The target was the UPF0102 protein Pmgp_01191 from Bacillota, possibly a single domain of it, with the sequence: MTIRRKQLGSKGEEAACQYLKKNGYRILCRNYSCSLGEIDIVAQEGEYLVFVEVRSKSSEGFGLAEESITKRKQSRLRQLAWYYLKAERKTGSDCRFDVIAVEFDLDDRVKRLEHIENAF

The starting binder was a nanobody with the sequence: QVQLQESGGGLVQAGGSLRLSCAASGSIRNVVAMGWYRQAPGKQRELVAAIFSDGVTVYANSVKGRFTISRDNAANTVYLQMNSLKPEDTAVYYCNVDLRVRPGSTVDYWGQGTQVTVSS

Structure prediction before any mutation:
Amino acid sequence: MTIRRKQLGSKGEEAACQYLKKNGYRILCRNYSCSLGEIDIVAQEGEYLVFVEVRSKSSEGFGLAEESITKRKQSRLRQLAWYYLKAERKTGSDCRFDVIAVEFDLDDRVKRLEHIENAF
Amino acid sequence: QVQLQESGGGLVQAGGSLRLSCAASGSIRNVVAMGWYRQAPGKQRELVAAIFSDGVTVYANSVKGRFTISRDNAANTVYLQMNSLKPEDTAVYYCNVDLRVRPGSTVDYWGQGTQVTVSS
């Protein structure tokens, strides 16, 4: 992963976090990880636990902002969510998987942000 | 309904090994994960190891490298091989099966538990 892609991903996660806060979500955790991998954002909306995958793209064509998430990645995210529920003792909560796609302009400003609820 | 029966617990000296078995019977459909939890006196029940329906495994850090979870799908049986046992592994070990009831939601079933006691 290049330095540019790491910076883009980090900026995308920050933009997603600010968007979620402005839209009434409470951020519970960022970059939740275990041996299964990482969840970008775990948030609460009402009674829902929302597991958020953030995708970033620049106008230079870097990133994967609008590509669908593979079945393998979806399965891994479900396993990560399972682990989170057990570790945080939130078994039985209503859960949802969202995608936030962030596109940056050439000046690294957010050009577009799309929030896809119940992405999978 | 699902019924779980654990076996294989007992008393063993530090450094020894035990193999736990958990046979599942009943209406077993849409398995998300099968696993083992333990509860020592005065402590909360904690995840020890789990195996997902796709065969991916996860372990608590305290047992990684010493314990191995495996599954025989034809027999609906999950096993926990416990090597290099330590006195701090002393606990009641519970089998657990999580079944998917709807997207993002599971229901779990528990065995009665089997005592593992590791003497110094």

Residues are numbered sequentially along each chain, without an antibody numbering scheme. The site centred on a target helix carrying Q79, W82, Y83 and K86, next to the loop residue L36. The binder gathered V32, A33, L47, A50 and F52 around W82, while its D98 and D108 paired with K86. All structures and binding effects described here were computed estimates, yet to be confirmed by experiment. Each design was made from, and compared with, the best one so far, termed the baseline.

## Design 1: A50R

A50R probably left the binder holding the target far less tightly. In CDR2, A50 had rested against the target's W82, and no reliable binding pose emerged with arginine. A long, charged side chain presumably could not fit where a methyl group had sufficed.

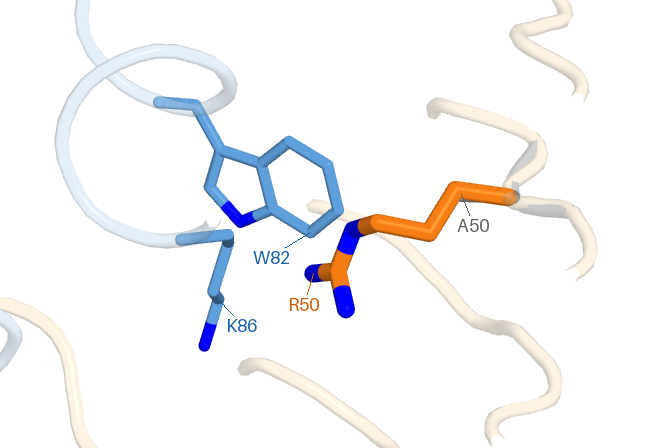
A50R overlaid on the baseline pose near W82 and K86, with the old side chain gray, the new one orange and target residues blue. Here and below, any dashes link polar atoms that lie close in one sampled model; the text goes by what most predictions agree on, which may be fewer bonds.

## Design 2: D98F

The predicted outcome of D98F was a severely destabilized complex. This CDR3 aspartate had formed a hydrogen bond with the target's W82 and a salt bridge with K86. Phenylalanine can supply neither, which may explain why the variant could not be placed with confidence.

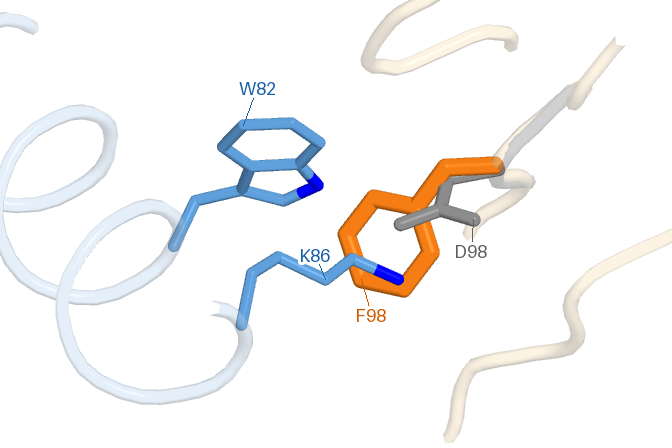
D98F overlaid on the baseline pose, with target W82 and K86.

## Design 3: F52T

Introducing F52T was expected to lower binding sharply. The CDR2 phenylalanine had spanned the target's L36, Q79 and W82, whereas the threonine variant had no dependable pose. A small, polar side chain was unlikely to replace that broad nonpolar surface.

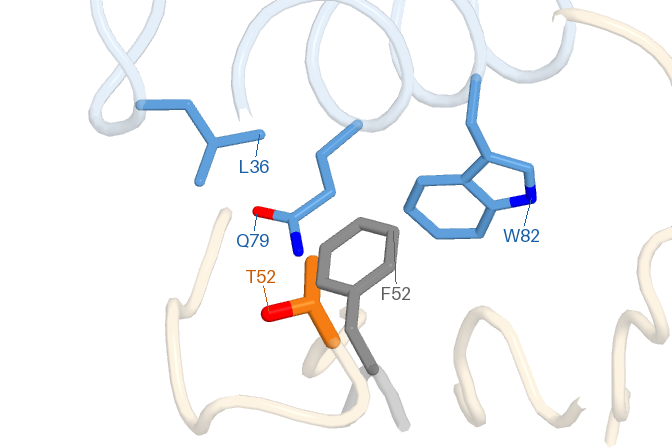
F52T, with target L36, Q79 and W82.

## Design 4: G104I

Against the target, G104I made for an essentially unchanged binder in the model. Glycine in CDR3 had only grazed the target's S93, while isoleucine reached the strand residues C95 and F97. There was apparently room for a side chain, but this nonpolar contact brought no net gain, and the baseline stood.

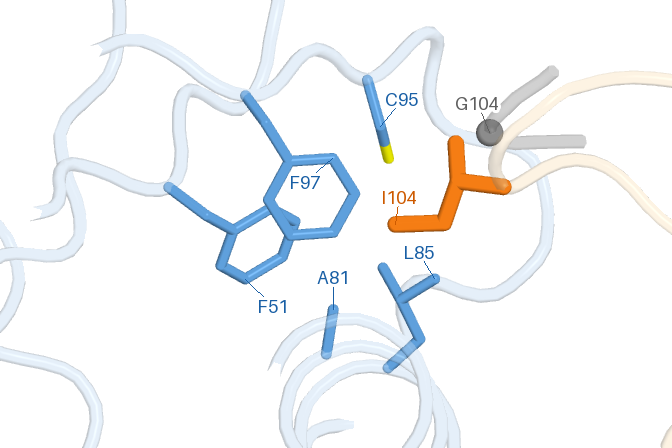
G104I, with target residues including L85, C95 and F97.

## Design 5: V56M

V56M probably left the binder holding the target about as tightly. The CDR2 valine had skimmed the target's L36 and Q79, and the longer methionine settled against both. The fuller contact did not translate into an advantage, and valine was retained.

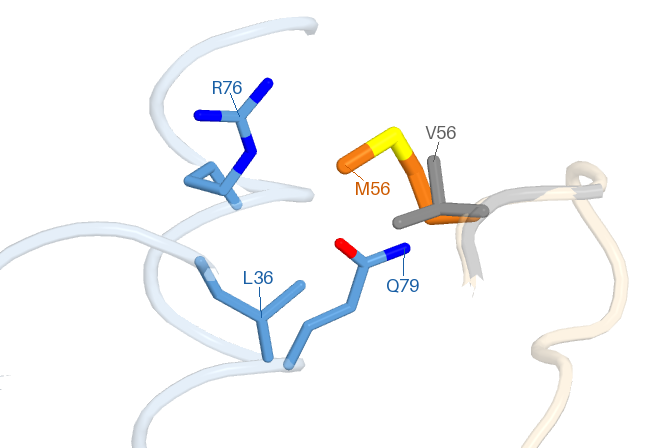
V56M, with target L36, R76 and Q79.

## Design 6: V56R

The computed outcome of V56R was a complex of similar stability. Going beyond valine's light contacts, arginine lay against the target's L36, R76 and Q79 and hydrogen-bonded to Q79, but also approached the like-charged R72. Repulsion may have offset the gains, although the similar result with methionine suggested a position that simply mattered little.

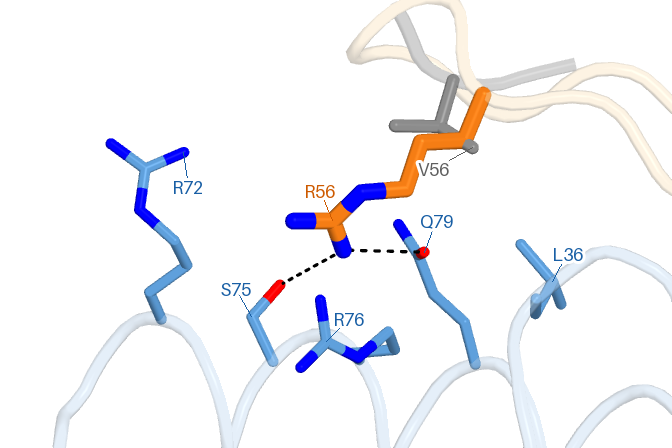
V56R, with target residues including L36, R72, R76 and Q79.

## Design 7: D54M

Introducing D54M was predicted to reduce binding greatly. D54 in CDR2 had hydrogen-bonded to the target's Q79, and with methionine the pose became uncertain. The loss of a short, polar partner for the glutamine was a plausible cause.

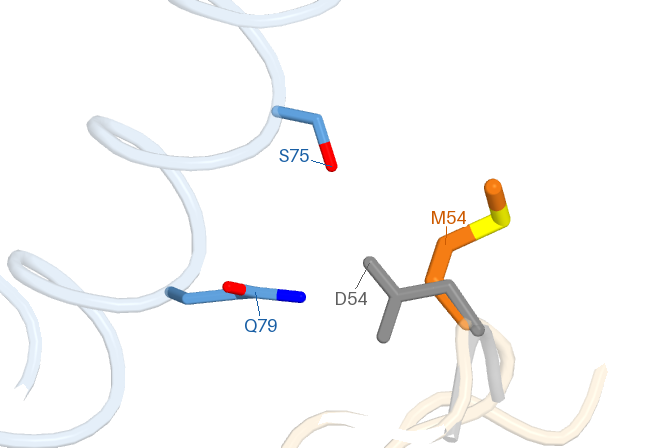
D54M overlaid on the baseline pose, with target S75 and Q79.

## Design 8: A33L

A33L made for a much worse predicted binder. The CDR1 alanine had sat against the target's W82, and leucine yielded no trustworthy pose. Since both side chains are nonpolar, crowding beside the tryptophan was the likelier explanation.

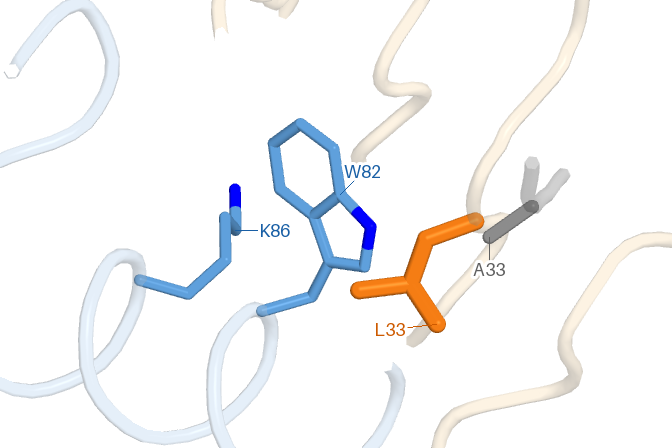
A33L, with target W82 and K86.

## Design 9: F52Y

With F52Y, the binder probably held the target far more weakly. No convincing pose remained to replace phenylalanine's packing on the target's L36, Q79 and W82. Tyrosine adds only a hydroxyl, so this result, together with threonine's, suggested a snug site intolerant of polar groups.

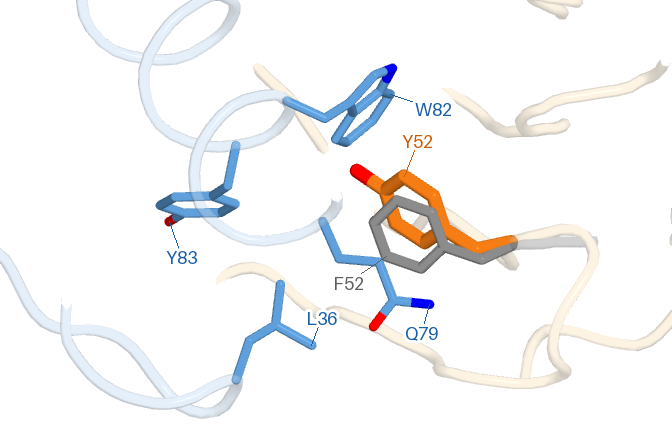
F52Y overlaid on the baseline pose, with target L36, Q79, W82 and Y83.

## Design 10: G104N

The predicted outcome of G104N was a more stable complex, and this design became the baseline. Where glycine had hardly met the target, asparagine packed on C95 and F97, hydrogen-bonded to R78 and made a backbone-to-backbone hydrogen bond with C95. Elsewhere, the binder's N96 gained a hydrogen bond to K86, its D98 packed on W82, and its P103 formed a backbone hydrogen bond to R78. Isoleucine had reached the same strand without benefit, so the polar interactions were the likely difference.

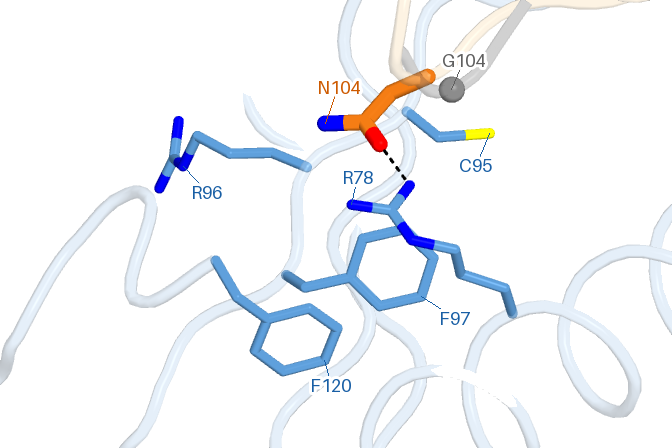
G104N, with target residues including R78, C95 and F97.

## Design 11: D108E

Introducing D108E was expected to leave binding largely intact. Like aspartate, glutamate at this CDR3 position formed a salt bridge with the target's K86 and touched T91, although the binder's N104 lost its backbone bond with C95. Either acid seemed able to reach the lysine, and the edit was not kept.

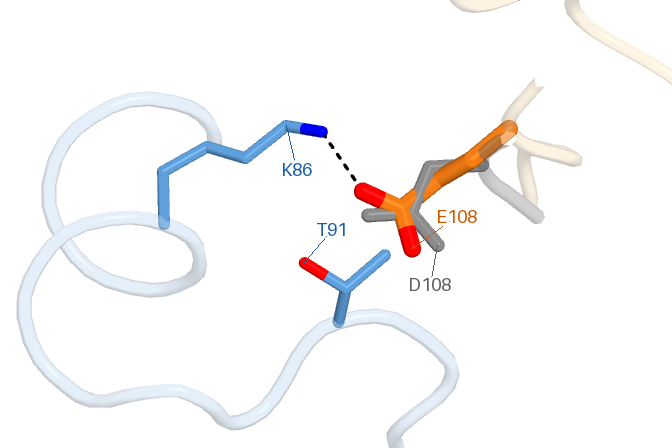
D108E, with target K86 and T91.

## Design 12: D54P

Against the target, D54P made for a far poorer binder in the model. The aspartate that had bonded to the target's Q79 was gone, and no pose could be assigned reliably. Like methionine, proline lacks a polar side chain for that bond, and its rigid ring may also have distorted CDR2.

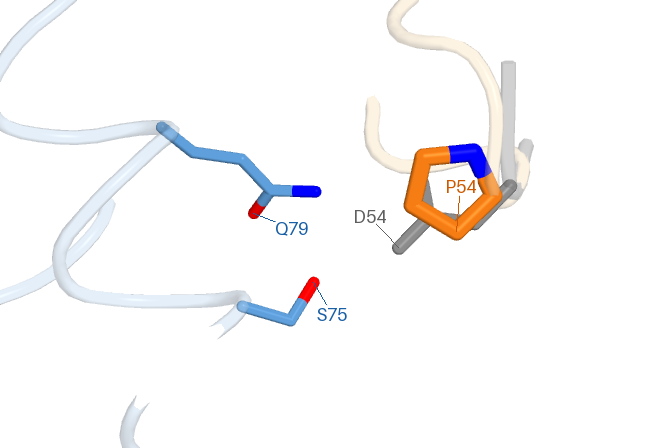
D54P overlaid on the baseline pose, with target S75 and Q79.

## Design 13: F52H

F52H probably loosened binding substantially. Histidine kept an aromatic ring at the position that had covered the target's L36, Q79 and W82, yet gave no credible pose. Every replacement tried here was more polar than phenylalanine and differed in shape, suggesting that aromaticity alone was insufficient.

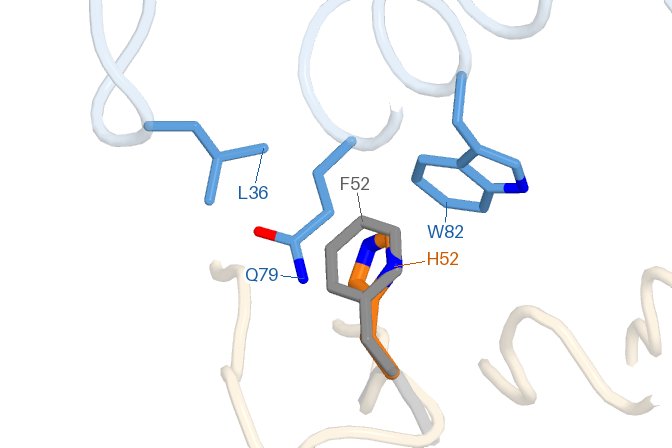
F52H overlaid on the baseline pose, with target L36, Q79 and W82.

## Design 14: T106L

The modelled outcome of T106L was a stabilized complex, and the edit was carried forward. In CDR3, threonine had shared a backbone hydrogen bond with the target's G92. With leucine, that bond shifted to T91, against which the residue also packed, and the binder's D98 gained packing on K86. The larger nonpolar side chain may have seated the loop more closely.

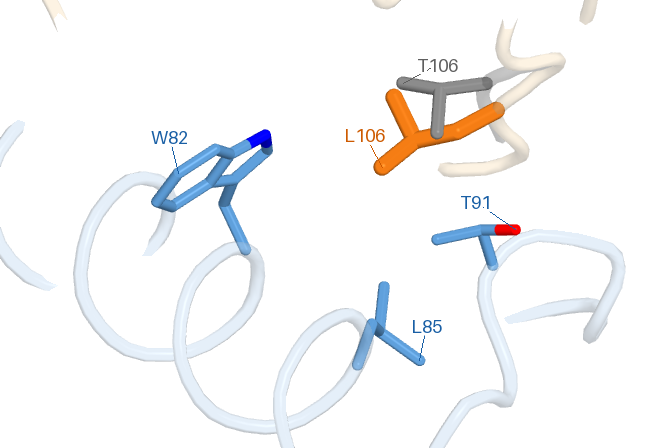
T106L, with target W82, L85 and T91.

## Design 15: P103R

Introducing P103R was predicted to raise binding, and it joined the baseline. The CDR3 proline had merely brushed the target's C95. Arginine packed on Y48 and D94, formed a salt bridge with D94 and shared a backbone hydrogen bond with C95, plausibly through the amide hydrogen that proline lacks. Meanwhile, the binder's R102 lost its salt bridge with D94, and N104 its backbone-to-backbone bond with C95. Because those bonds effectively changed hands, the gain may have come from better geometry and added packing.

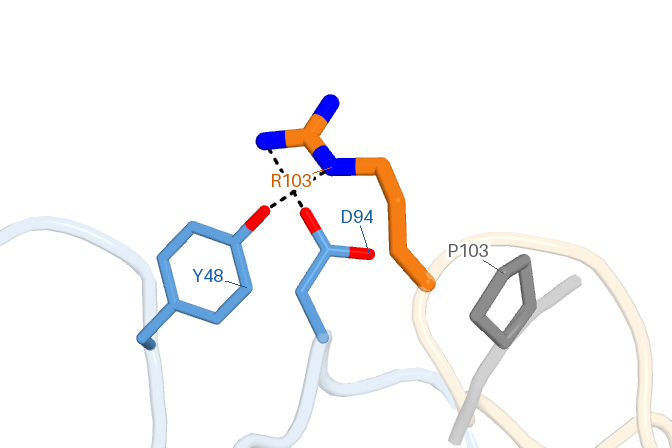
P103R, with target Y48 and D94.

## Design 16: R100Q

R100Q made for a comparable predicted binder. This CDR3 arginine had lain near the target's R78, a like charge, whereas neutral glutamine made only glancing contact with it. The apparent repulsion seemed to have cost little, and arginine stayed.

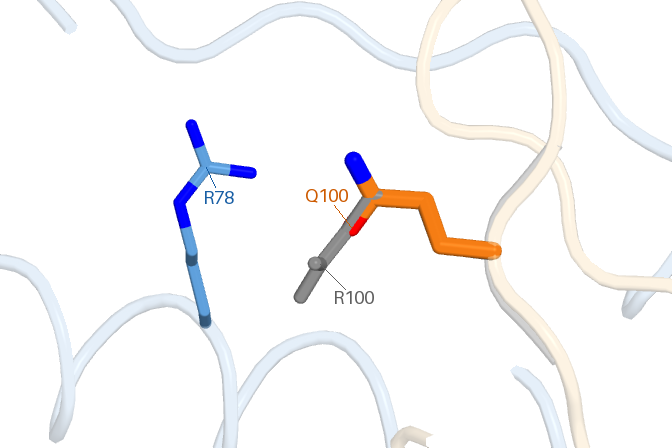
R100Q, with target R78.

## Design 17: A33M

A33M probably left the binder holding the target less tightly, and it was not adopted. Methionine touched the target's K86 instead of W82. Although the binder's L106 gained contact with W82, A50 lost its packing there, and D98 lost both its packing and its hydrogen bond to that residue. As with leucine, extra bulk appeared to disrupt the fit around the tryptophan.

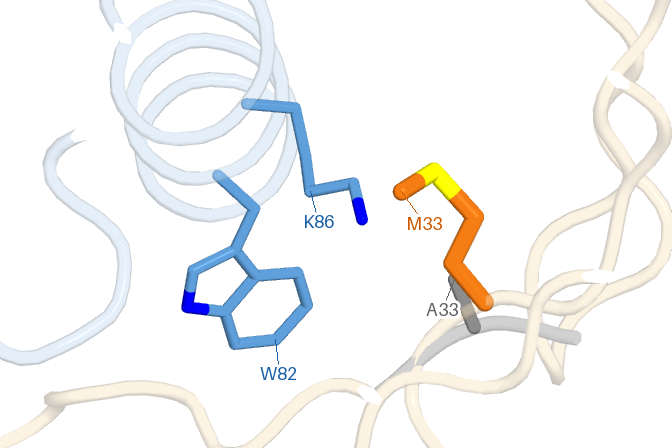
A33M, with target W82 and K86.

## The resulting binder

The best design overall was design 15, combining G104N, T106L and P103R. It was predicted to bind far better than the starting nanobody, with a confidently modelled interface. Its sequence was: QVQLQESGGGLVQAGGSLRLSCAASGSIRNVVAMGWYRQAPGKQRELVAAIFSDGVTVYANSVKGRFTISRDNAANTVYLQMNSLKPEDTAVYYCNVDLRVRRNSLVDYWGQGTQVTVSS

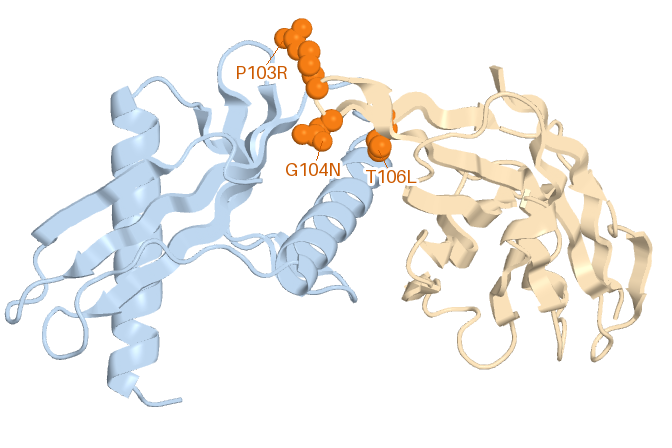
The final complex, with the target pale blue, the binder pale orange and the side chains that differ from the start as orange spheres.

The predictions favored preserving the close fit around the target's W82, with small side chains at binder positions 33 and 50 and phenylalanine at 52. They also favored aspartate at 54 for the target's Q79, and at 98 for W82 and K86, while either acid served at 108. The gains came in CDR3: arginine at 103 facing the target's Y48 and D94, asparagine at 104 bonding to R78 and the C95 backbone, and leucine at 106 against L85 and T91.

Larger residues at binder position 56, isoleucine at 104 and removal of the charge at 100 offered no predicted benefit. The changes to avoid were added bulk at 33 or 50, more polar replacements for F52, and nonpolar replacements for D54 or D98.